The starting design is an antibody Fv modelled against a DUF982 domain-containing protein from an unclassified Mesorhizobium. Every structure and every effect on binding described here comes from computation, not experiment.

Target sequence: MTALRRFERPVVVRVGRHSTERIVFDVNEAANILLRDLHRQTERRRVAMDACLQVLRGEAHPPAARRAFVAAALEPKILRSD

Starting design: VH: QVQLVQSGAEVKKPGSSVKVSCKASGGSINDFAVSWVRQAPGQGLEWMGWIFRYTGSTNYAQKFQGRVIITADESSNTAYMELNSLKSEDTAVYYCAKMNFGFFRDPSGNYLEGLDIWGQGTMVTVSS VL: DIVLTQTPLSLPVSLGDQASISCRSSQSLEDIPFLTSLHWYLQKPGQSPKLLIYKVSNRFSGVPDRFSGSGSGTDFTLKISRVEAEDLGVYFCSQDLLLKPITFGAGTKLELK

Residues are numbered sequentially along each chain, not by an antibody convention.

The heavy chain sits across a helical face of the target. In CDR-H3, Phe101, Phe103 and Phe104 cover a largely nonpolar patch that includes target Ala31, Leu35, Leu53 and Leu56, while the loop's backbone hydrogen-bonds to target Asn28 and Asn32. CDR-H2 gathers around target Met49. The light chain reaches the target's N-terminus with CDR-L1 and the loop after target Arg57 with CDR-L3. Each candidate is built on the current lead and compared with it, beginning with this design.

## Candidate 1

Problem: What does heavy Phe103Leu/Phe104Tyr do in the middle of CDR-H3?

Solution: The candidate is predicted to bind much more weakly and is set aside. Heavy Phe103 lies against target Ala31, Leu35 and Leu56, and heavy Phe104 against target Asn32, Leu35 and Arg36. The variant has no reliable placement, so its contacts are unknown. Leucine may cover too little of the patch, but this pair cannot separate the substitutions.

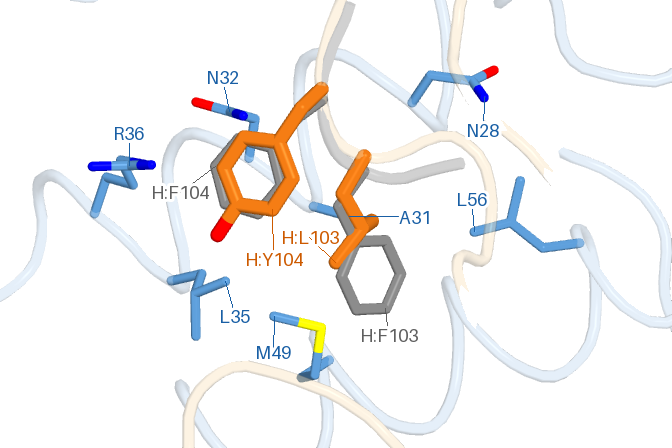
Heavy Phe103Leu/Phe104Tyr near target Asn32, Leu35 and Leu56, with old side chains gray, new ones orange and target residues blue. These views use one predicted model apiece and draw its polar contacts as dashes; the text goes by what most predictions agree on, which may be fewer bonds.

## Candidate 2

Problem: How does heavy Phe52His/Gly102Thr, spanning CDR-H2 and CDR-H3, fare?

Solution: Predicted binding is far weaker, and the model cannot settle on a complex. In the current lead, heavy Phe52 rests on target Met49 and the backbone of heavy Gly102 hydrogen-bonds to target Asn28. Histidine is a more polar neighbour for methionine, and threonine adds bulk where there was none. Either could be responsible.

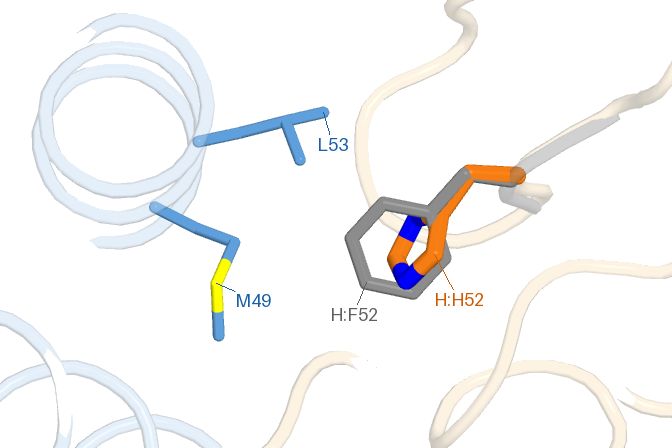
Heavy Phe52His beside target Met49 and Leu53, with the variant overlaid on the earlier pose.

## Candidate 3

Problem: What happens with heavy Gly102Ile alone?

Solution: This design is predicted to bind much more weakly, with no dependable pose. Here the loss belongs to one substitution. Glycine permits close approach and unusual backbone angles, so a branched side chain probably crowds the site or distorts the backbone that meets target Asn28.

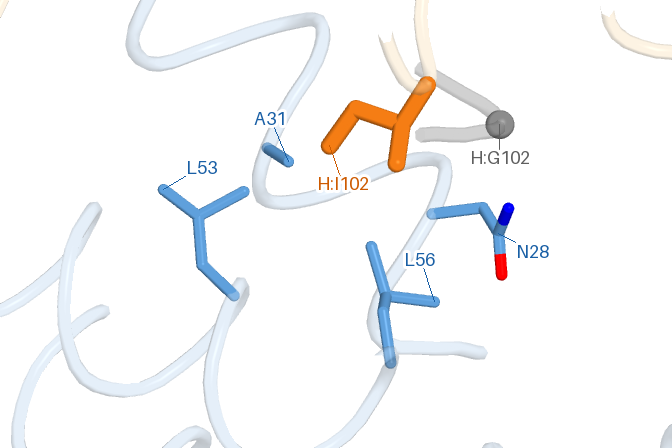
Heavy Gly102Ile among target Asn28, Ala31, Leu53 and Leu56.

## Candidate 4

Problem: Where does heavy Ser57Gly/Phe104Tyr, in CDR-H2 and CDR-H3, leave the design?

Solution: It is predicted to bind about as tightly, so the current lead stays. Heavy Ser57 only grazes target Asp50, and glycine makes no lasting contact. Heavy Tyr104 gives up target Asn32 but keeps its ring on target Leu35 and Arg36. That tolerance points to Phe103Leu as the likelier trouble in candidate 1.

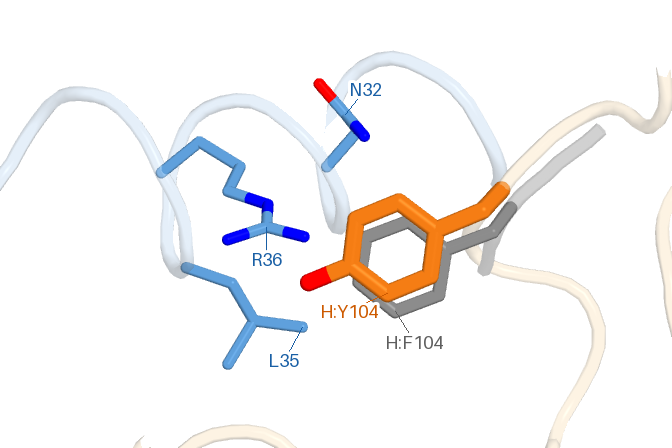
Heavy Phe104Tyr next to target Asn32, Leu35 and Arg36.

## Candidate 5

Problem: What follows from heavy Gly102Ser/Phe104Lys in CDR-H3?

Solution: A large drop in predicted binding follows, and the placement becomes uncertain. Serine may disturb the backbone bond to target Asn28, consistent with the other replacements of heavy Gly102. Lysine removes the ring from target Leu35 and could bring positive charge near target Arg36. Their shares of the loss are unknown.

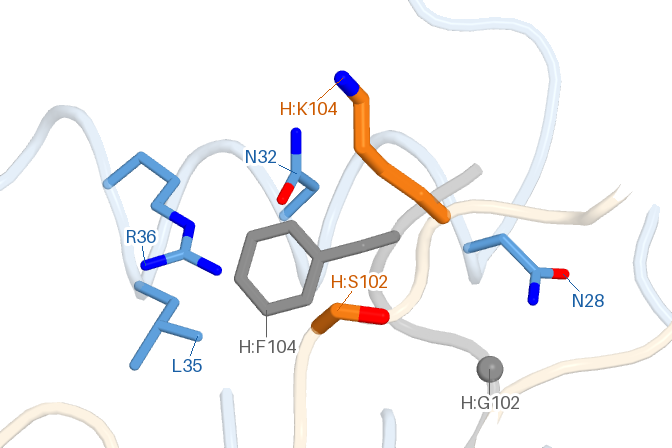
Heavy Gly102Ser/Phe104Lys with target Asn28, Asn32, Leu35 and Arg36.

## Candidate 6

Problem: What is the effect of heavy Tyr111Leu/light Phe34Gly, in CDR-H3 and CDR-L1?

Solution: The pair is predicted to bind more tightly and becomes the current lead. Heavy Leu111 keeps the tyrosine's contact with target Asn28 but loses its hydrogen bonds to target Asp26 and Glu29. Light Gly34 abandons the ring's contacts with target Met1 and Leu4.

Elsewhere, light Ile32 settles onto target Thr2 and Arg5, and light Leu99 onto target Arg57. Heavy Trp50 leaves target Arg57, and heavy Glu113 loses its salt bridge to target Arg5. Removing bulk may let the light chain seat better, though neither substitution can be credited alone.

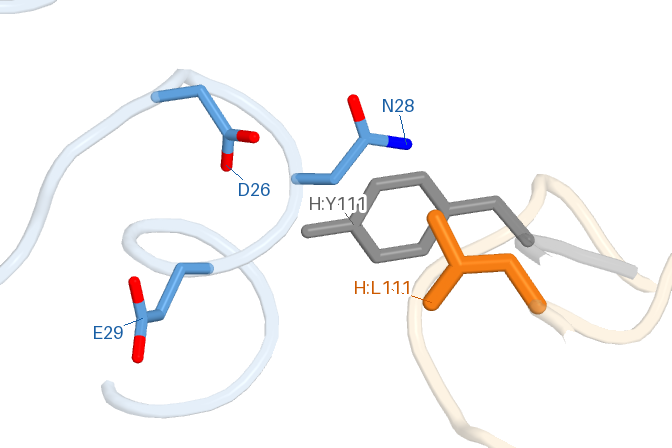
Heavy Tyr111Leu near target Asp26, Asn28 and Glu29.

## Candidate 7

Problem: How does heavy Phe52Leu, by itself, affect the design?

Solution: It is predicted to bind far more weakly, and no trustworthy pose emerges. Leucine is still hydrophobic, so being nonpolar is apparently not enough beside target Met49. The flat face of phenylalanine, a common partner for methionine sulfur, may be what matters.

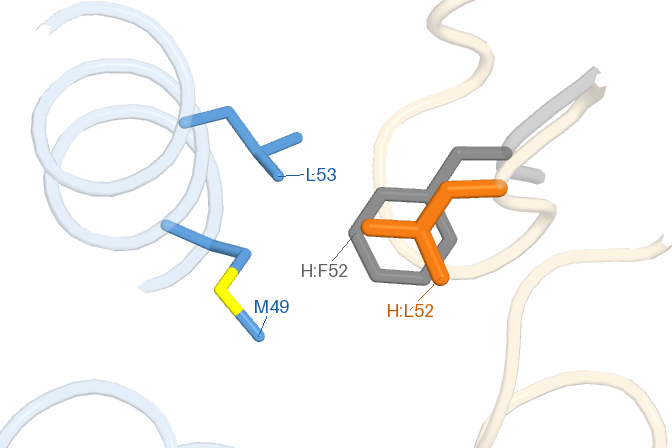
Heavy Phe52Leu facing target Met49 and Leu53.

## Candidate 8

Problem: What comes of heavy Phe52Asn/light Leu98Met, in CDR-H2 and CDR-L3?

Solution: Much weaker binding is predicted, without a well-defined complex. Asparagine offers target Met49 a small polar group in place of a ring. Light Leu98 lies along target Arg57, where methionine is a milder change. Candidate 7 makes heavy position 52 the main suspect.

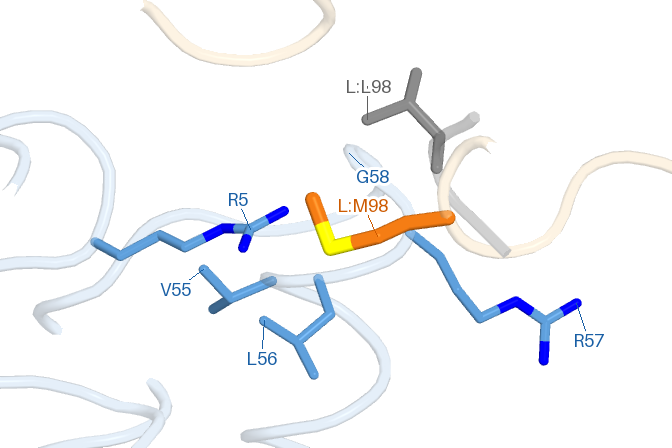
Light Leu98Met near target Leu56, Arg57 and Gly58, with the variant superposed on the earlier pose.

## Candidate 9

Problem: How do the two CDR3 loops respond to heavy Phe101Leu/light Leu99Asp?

Solution: The candidate is predicted to bind much more weakly and cannot be placed with confidence. Heavy Phe101 covers target Leu53, and light Leu99 covers target Leu56 and Arg57. Aspartate might pair with arginine, but it suits leucine poorly. Reduced nonpolar cover at either site could explain the loss.

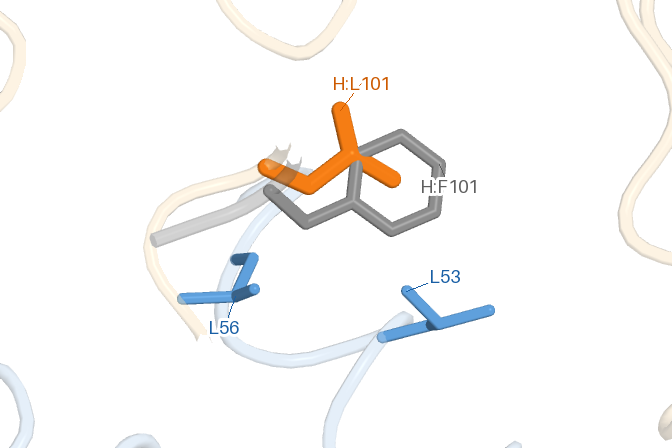
Heavy Phe101Leu by target Leu53 and Leu56, with the variant set onto the earlier pose.

## Candidate 10

Problem: What does heavy Asp31Thr/light Leu35Ile do in the two CDR1 loops?

Solution: Predicted binding is essentially unchanged, and neither substitution is kept. Heavy position 31 merely brushes target Leu35, before and after. Light Ile35 loses the leucine's contact with target Thr2, while heavy Trp50 returns to target Arg57. Both positions appear peripheral.

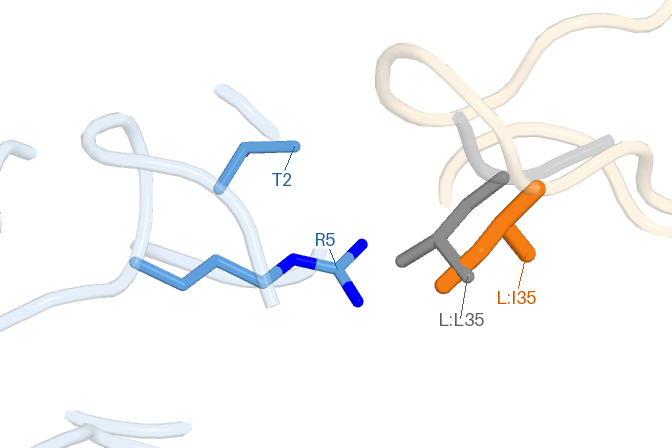
Light Leu35Ile near target Thr2 and Arg5.

## Candidate 11

Problem: What happens to CDR-H2 with heavy Phe52Tyr/Tyr54Arg?

Solution: The design is predicted to bind far more weakly, and its pose is unresolved. Heavy Tyr54 lies against target Leu35, Gln41, Arg46 and Met49, so arginine would put a charge near both nonpolar residues and another arginine. Tyrosine at heavy 52 keeps a ring for target Met49, but its hydroxyl may not fit. Neither change is tested alone.

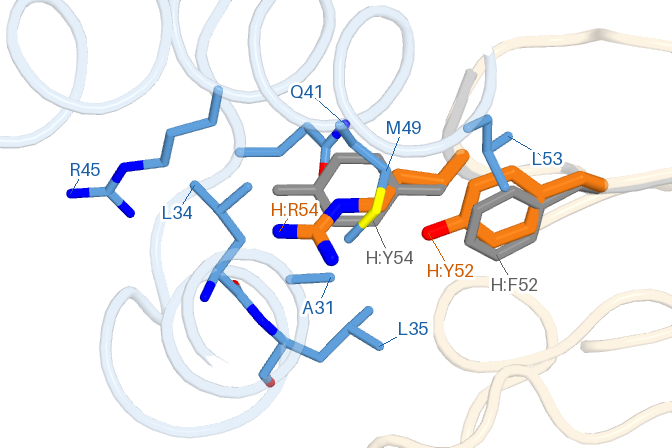
Heavy Phe52Tyr/Tyr54Arg around target Leu35, Gln41 and Met49, with the variant overlaid on the earlier pose.

## Candidate 12

Problem: How does light Leu35Phe/Lys100Asn, in CDR-L1 and CDR-L3, compare?

Solution: It is predicted to bind about equally well and is not carried forward. Light Phe35 only skims target Thr2, which leucine rested on. Light Asn100 drops the lysine's salt bridge to target Glu59 and just reaches target Arg57. Heavy Trp50 gains contact with target Leu53 and Arg57, perhaps offsetting those losses.

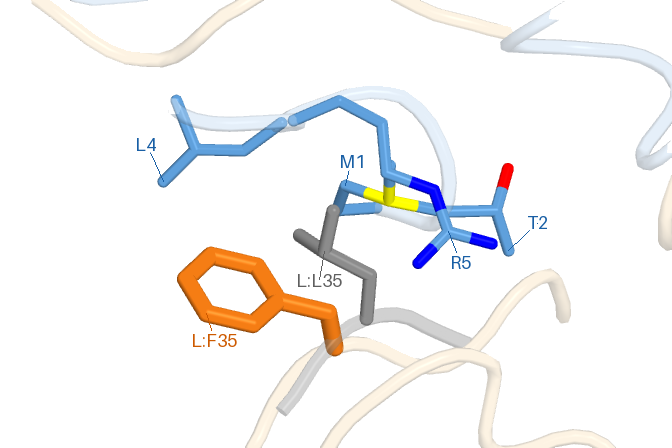
Light Leu35Phe with target Met1, Thr2, Leu4 and Arg5.

## Candidate 13

Problem: What results from heavy Phe52Arg/light Ile32Arg, in CDR-H2 and CDR-L1?

Solution: Predicted binding falls sharply, leaving no credible pose. One arginine replaces the ring on target Met49. The other replaces an isoleucine nestled against target Thr2, Leu4 and Arg5, where it risks charge repulsion. Heavy position 52 could account for the loss alone, so little is learned about light position 32.

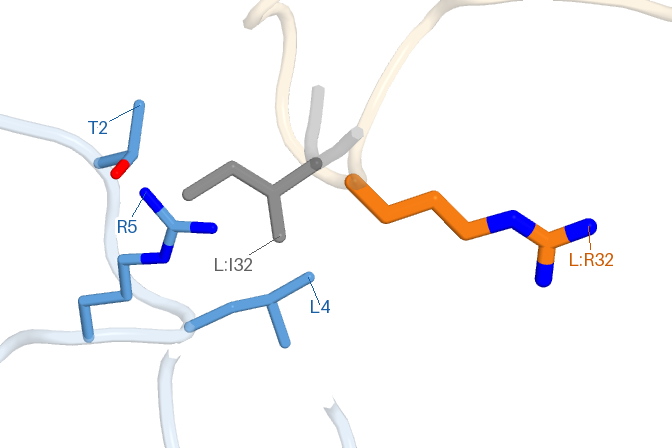
Light Ile32Arg near target Thr2, Leu4 and Arg5, with the variant superposed on the earlier pose.

## Candidate 14

Problem: What does light Lys100Gly do on its own in CDR-L3?

Solution: This candidate is predicted to bind more tightly and takes over as the current lead. The salt bridge to target Glu59 disappears, and glycine holds no contact in its place. Heavy Trp50 regains target Arg57, while heavy Phe104 leaves target Asn32.

These contacts do not explain the gain: candidate 12 also trades the salt bridge for that tryptophan contact without improving. Glycine may instead let the loop relax.

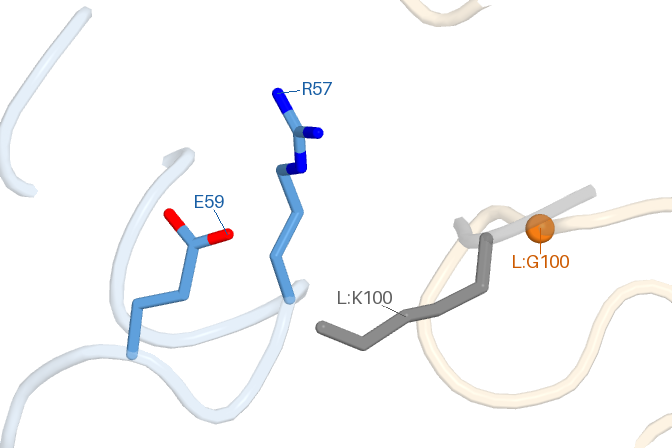
Light Lys100Gly near target Arg57 and Glu59.

## Candidate 15

Problem: How does heavy Tyr54Arg/light Leu98Ile, in CDR-H2 and CDR-L3, fare?

Solution: It is predicted to bind much more weakly, with no settled placement. Heavy Tyr54 covers target Leu35, Gln41 and Met49, and light Leu98 meets target Arg57. Arginine at heavy 54 now features in two large losses, suggesting a poor match to that patch. Still, isoleucine's different branching could contribute.

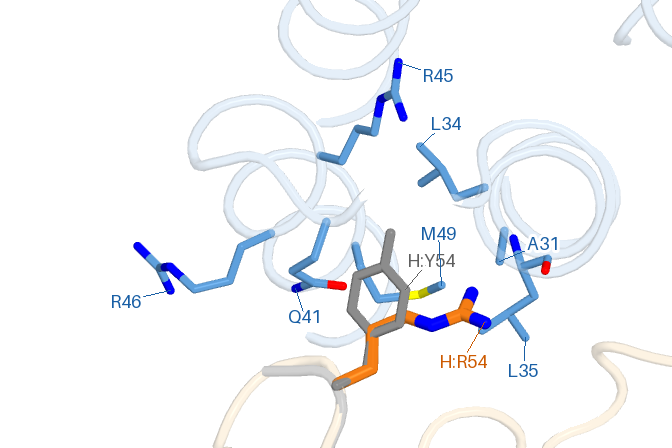
Heavy Tyr54Arg among target Leu35, Gln41, Arg46 and Met49, with the variant set onto the earlier pose.

## Candidate 16

Problem: What is the effect of heavy Thr58Gln in CDR-H2?

Solution: No real change in binding is predicted, and the current lead stands. Threonine and glutamine both make only glancing contact with target Arg57, as expected at the rim. A hydrogen bond appears between heavy Asn30 and target Gln41, with no evident benefit.

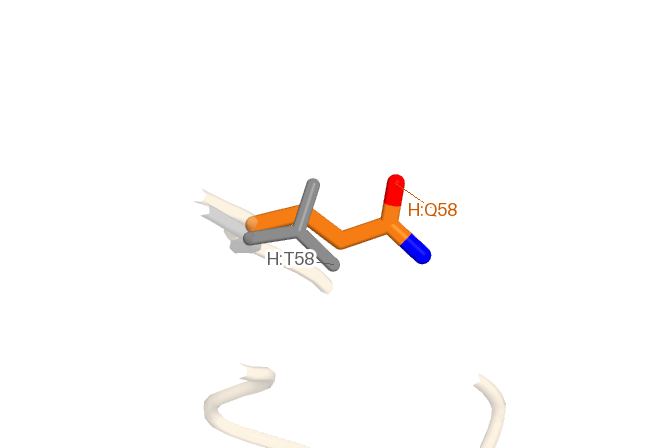
Heavy Thr58Gln, with no target residue near enough to be drawn.

## Candidate 17

Problem: What follows from heavy Phe103Tyr/light Pro33Lys, in CDR-H3 and CDR-L1?

Solution: The pair is predicted to bind far more weakly, and the model finds no convincing complex. Heavy Phe103 sits among target Ala31, Leu35, Met49 and Leu56, where a hydroxyl may lack room or a partner. Light Pro33 touches target Met1, and lysine would both loosen the loop and add charge. Either could do harm.

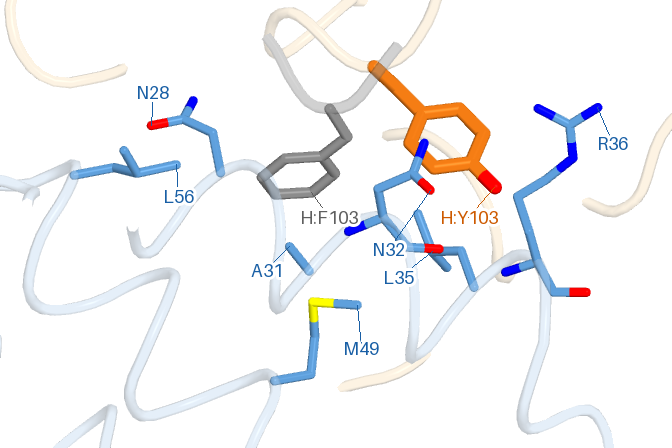
Heavy Phe103Tyr amid target Ala31, Leu35, Met49 and Leu56, with the variant overlaid on the earlier pose.

## Candidate 18

Problem: What does light Pro33Tyr do in CDR-L1?

Solution: It is predicted to bind about as tightly and is not adopted. Tyrosine exchanges the proline's contact with target Met1 for target Leu4, Arg5 and Val55, but light Ile32 loses target Leu4. The packing seems to be redistributed rather than improved. Proline is evidently not essential, which shifts some suspicion in candidate 17 toward Phe103Tyr.

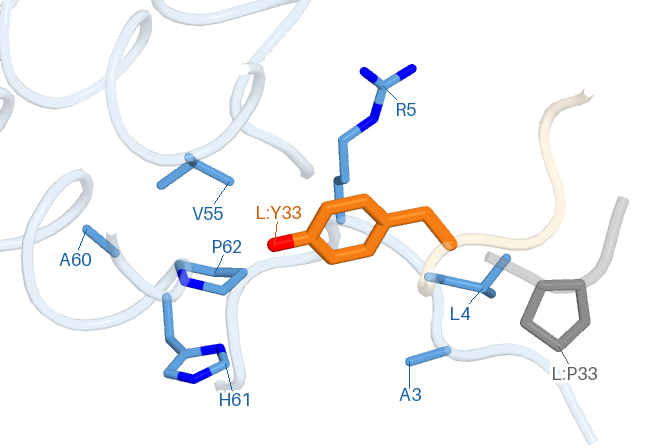
Light Pro33Tyr near target Leu4, Arg5 and Val55, with the old binder superposed on the new pose.

## The resulting design

The best design is candidate 14, carrying heavy Tyr111Leu/light Phe34Gly/light Lys100Gly. It is predicted to bind much more tightly than the start, although confidence in its modelled interface is only moderate.

Final design: VH: QVQLVQSGAEVKKPGSSVKVSCKASGGSINDFAVSWVRQAPGQGLEWMGWIFRYTGSTNYAQKFQGRVIITADESSNTAYMELNSLKSEDTAVYYCAKMNFGFFRDPSGNLLEGLDIWGQGTMVTVSS VL: DIVLTQTPLSLPVSLGDQASISCRSSQSLEDIPGLTSLHWYLQKPGQSPKLLIYKVSNRFSGVPDRFSGSGSGTDFTLKISRVEAEDLGVYFCSQDLLLGPITFGAGTKLELK

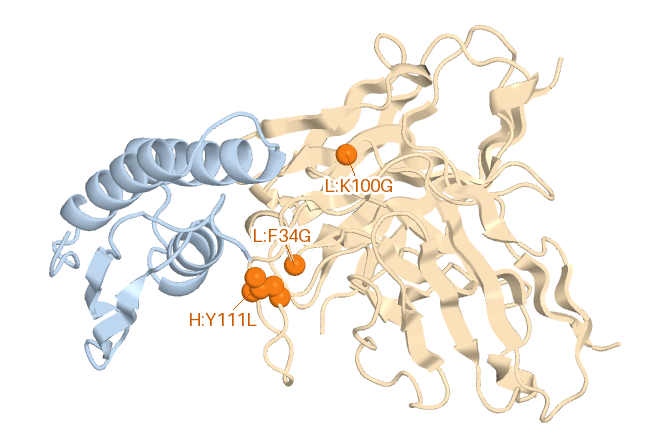
The whole final complex, with the target pale blue, the binder pale orange and side chains that differ from the start as orange spheres.

## What the target asks of a binder

The predictions favor an aromatic heavy-chain core: Phe52 on target Met49, Tyr54 on target Leu35 and Met49, Phe101 on target Leu53, and Phe103 among target Ala31, Leu35, Met49 and Leu56. Heavy 104 accepts phenylalanine or tyrosine over target Leu35 and Arg36. Glycine is favored at heavy 102, whose backbone meets target Asn28. The evidence is firmest for heavy Phe52 and Gly102, each tested singly; the rest comes from paired substitutions.

Around this core, the modelled interface uses nonpolar side chains at light 32, 98 and 99, against the target's N-terminus and its Leu56 and Arg57. The predictions favor glycine at light 100, and leucine at heavy 111 together with glycine at light 34, even at the cost of salt bridges and hydrogen bonds. Heavy 31, 57 and 58 and light 33 and 35 tolerate some change without gain. The changes to avoid are shrinking the core rings, placing charge against the nonpolar patch and adding a side chain at heavy 102.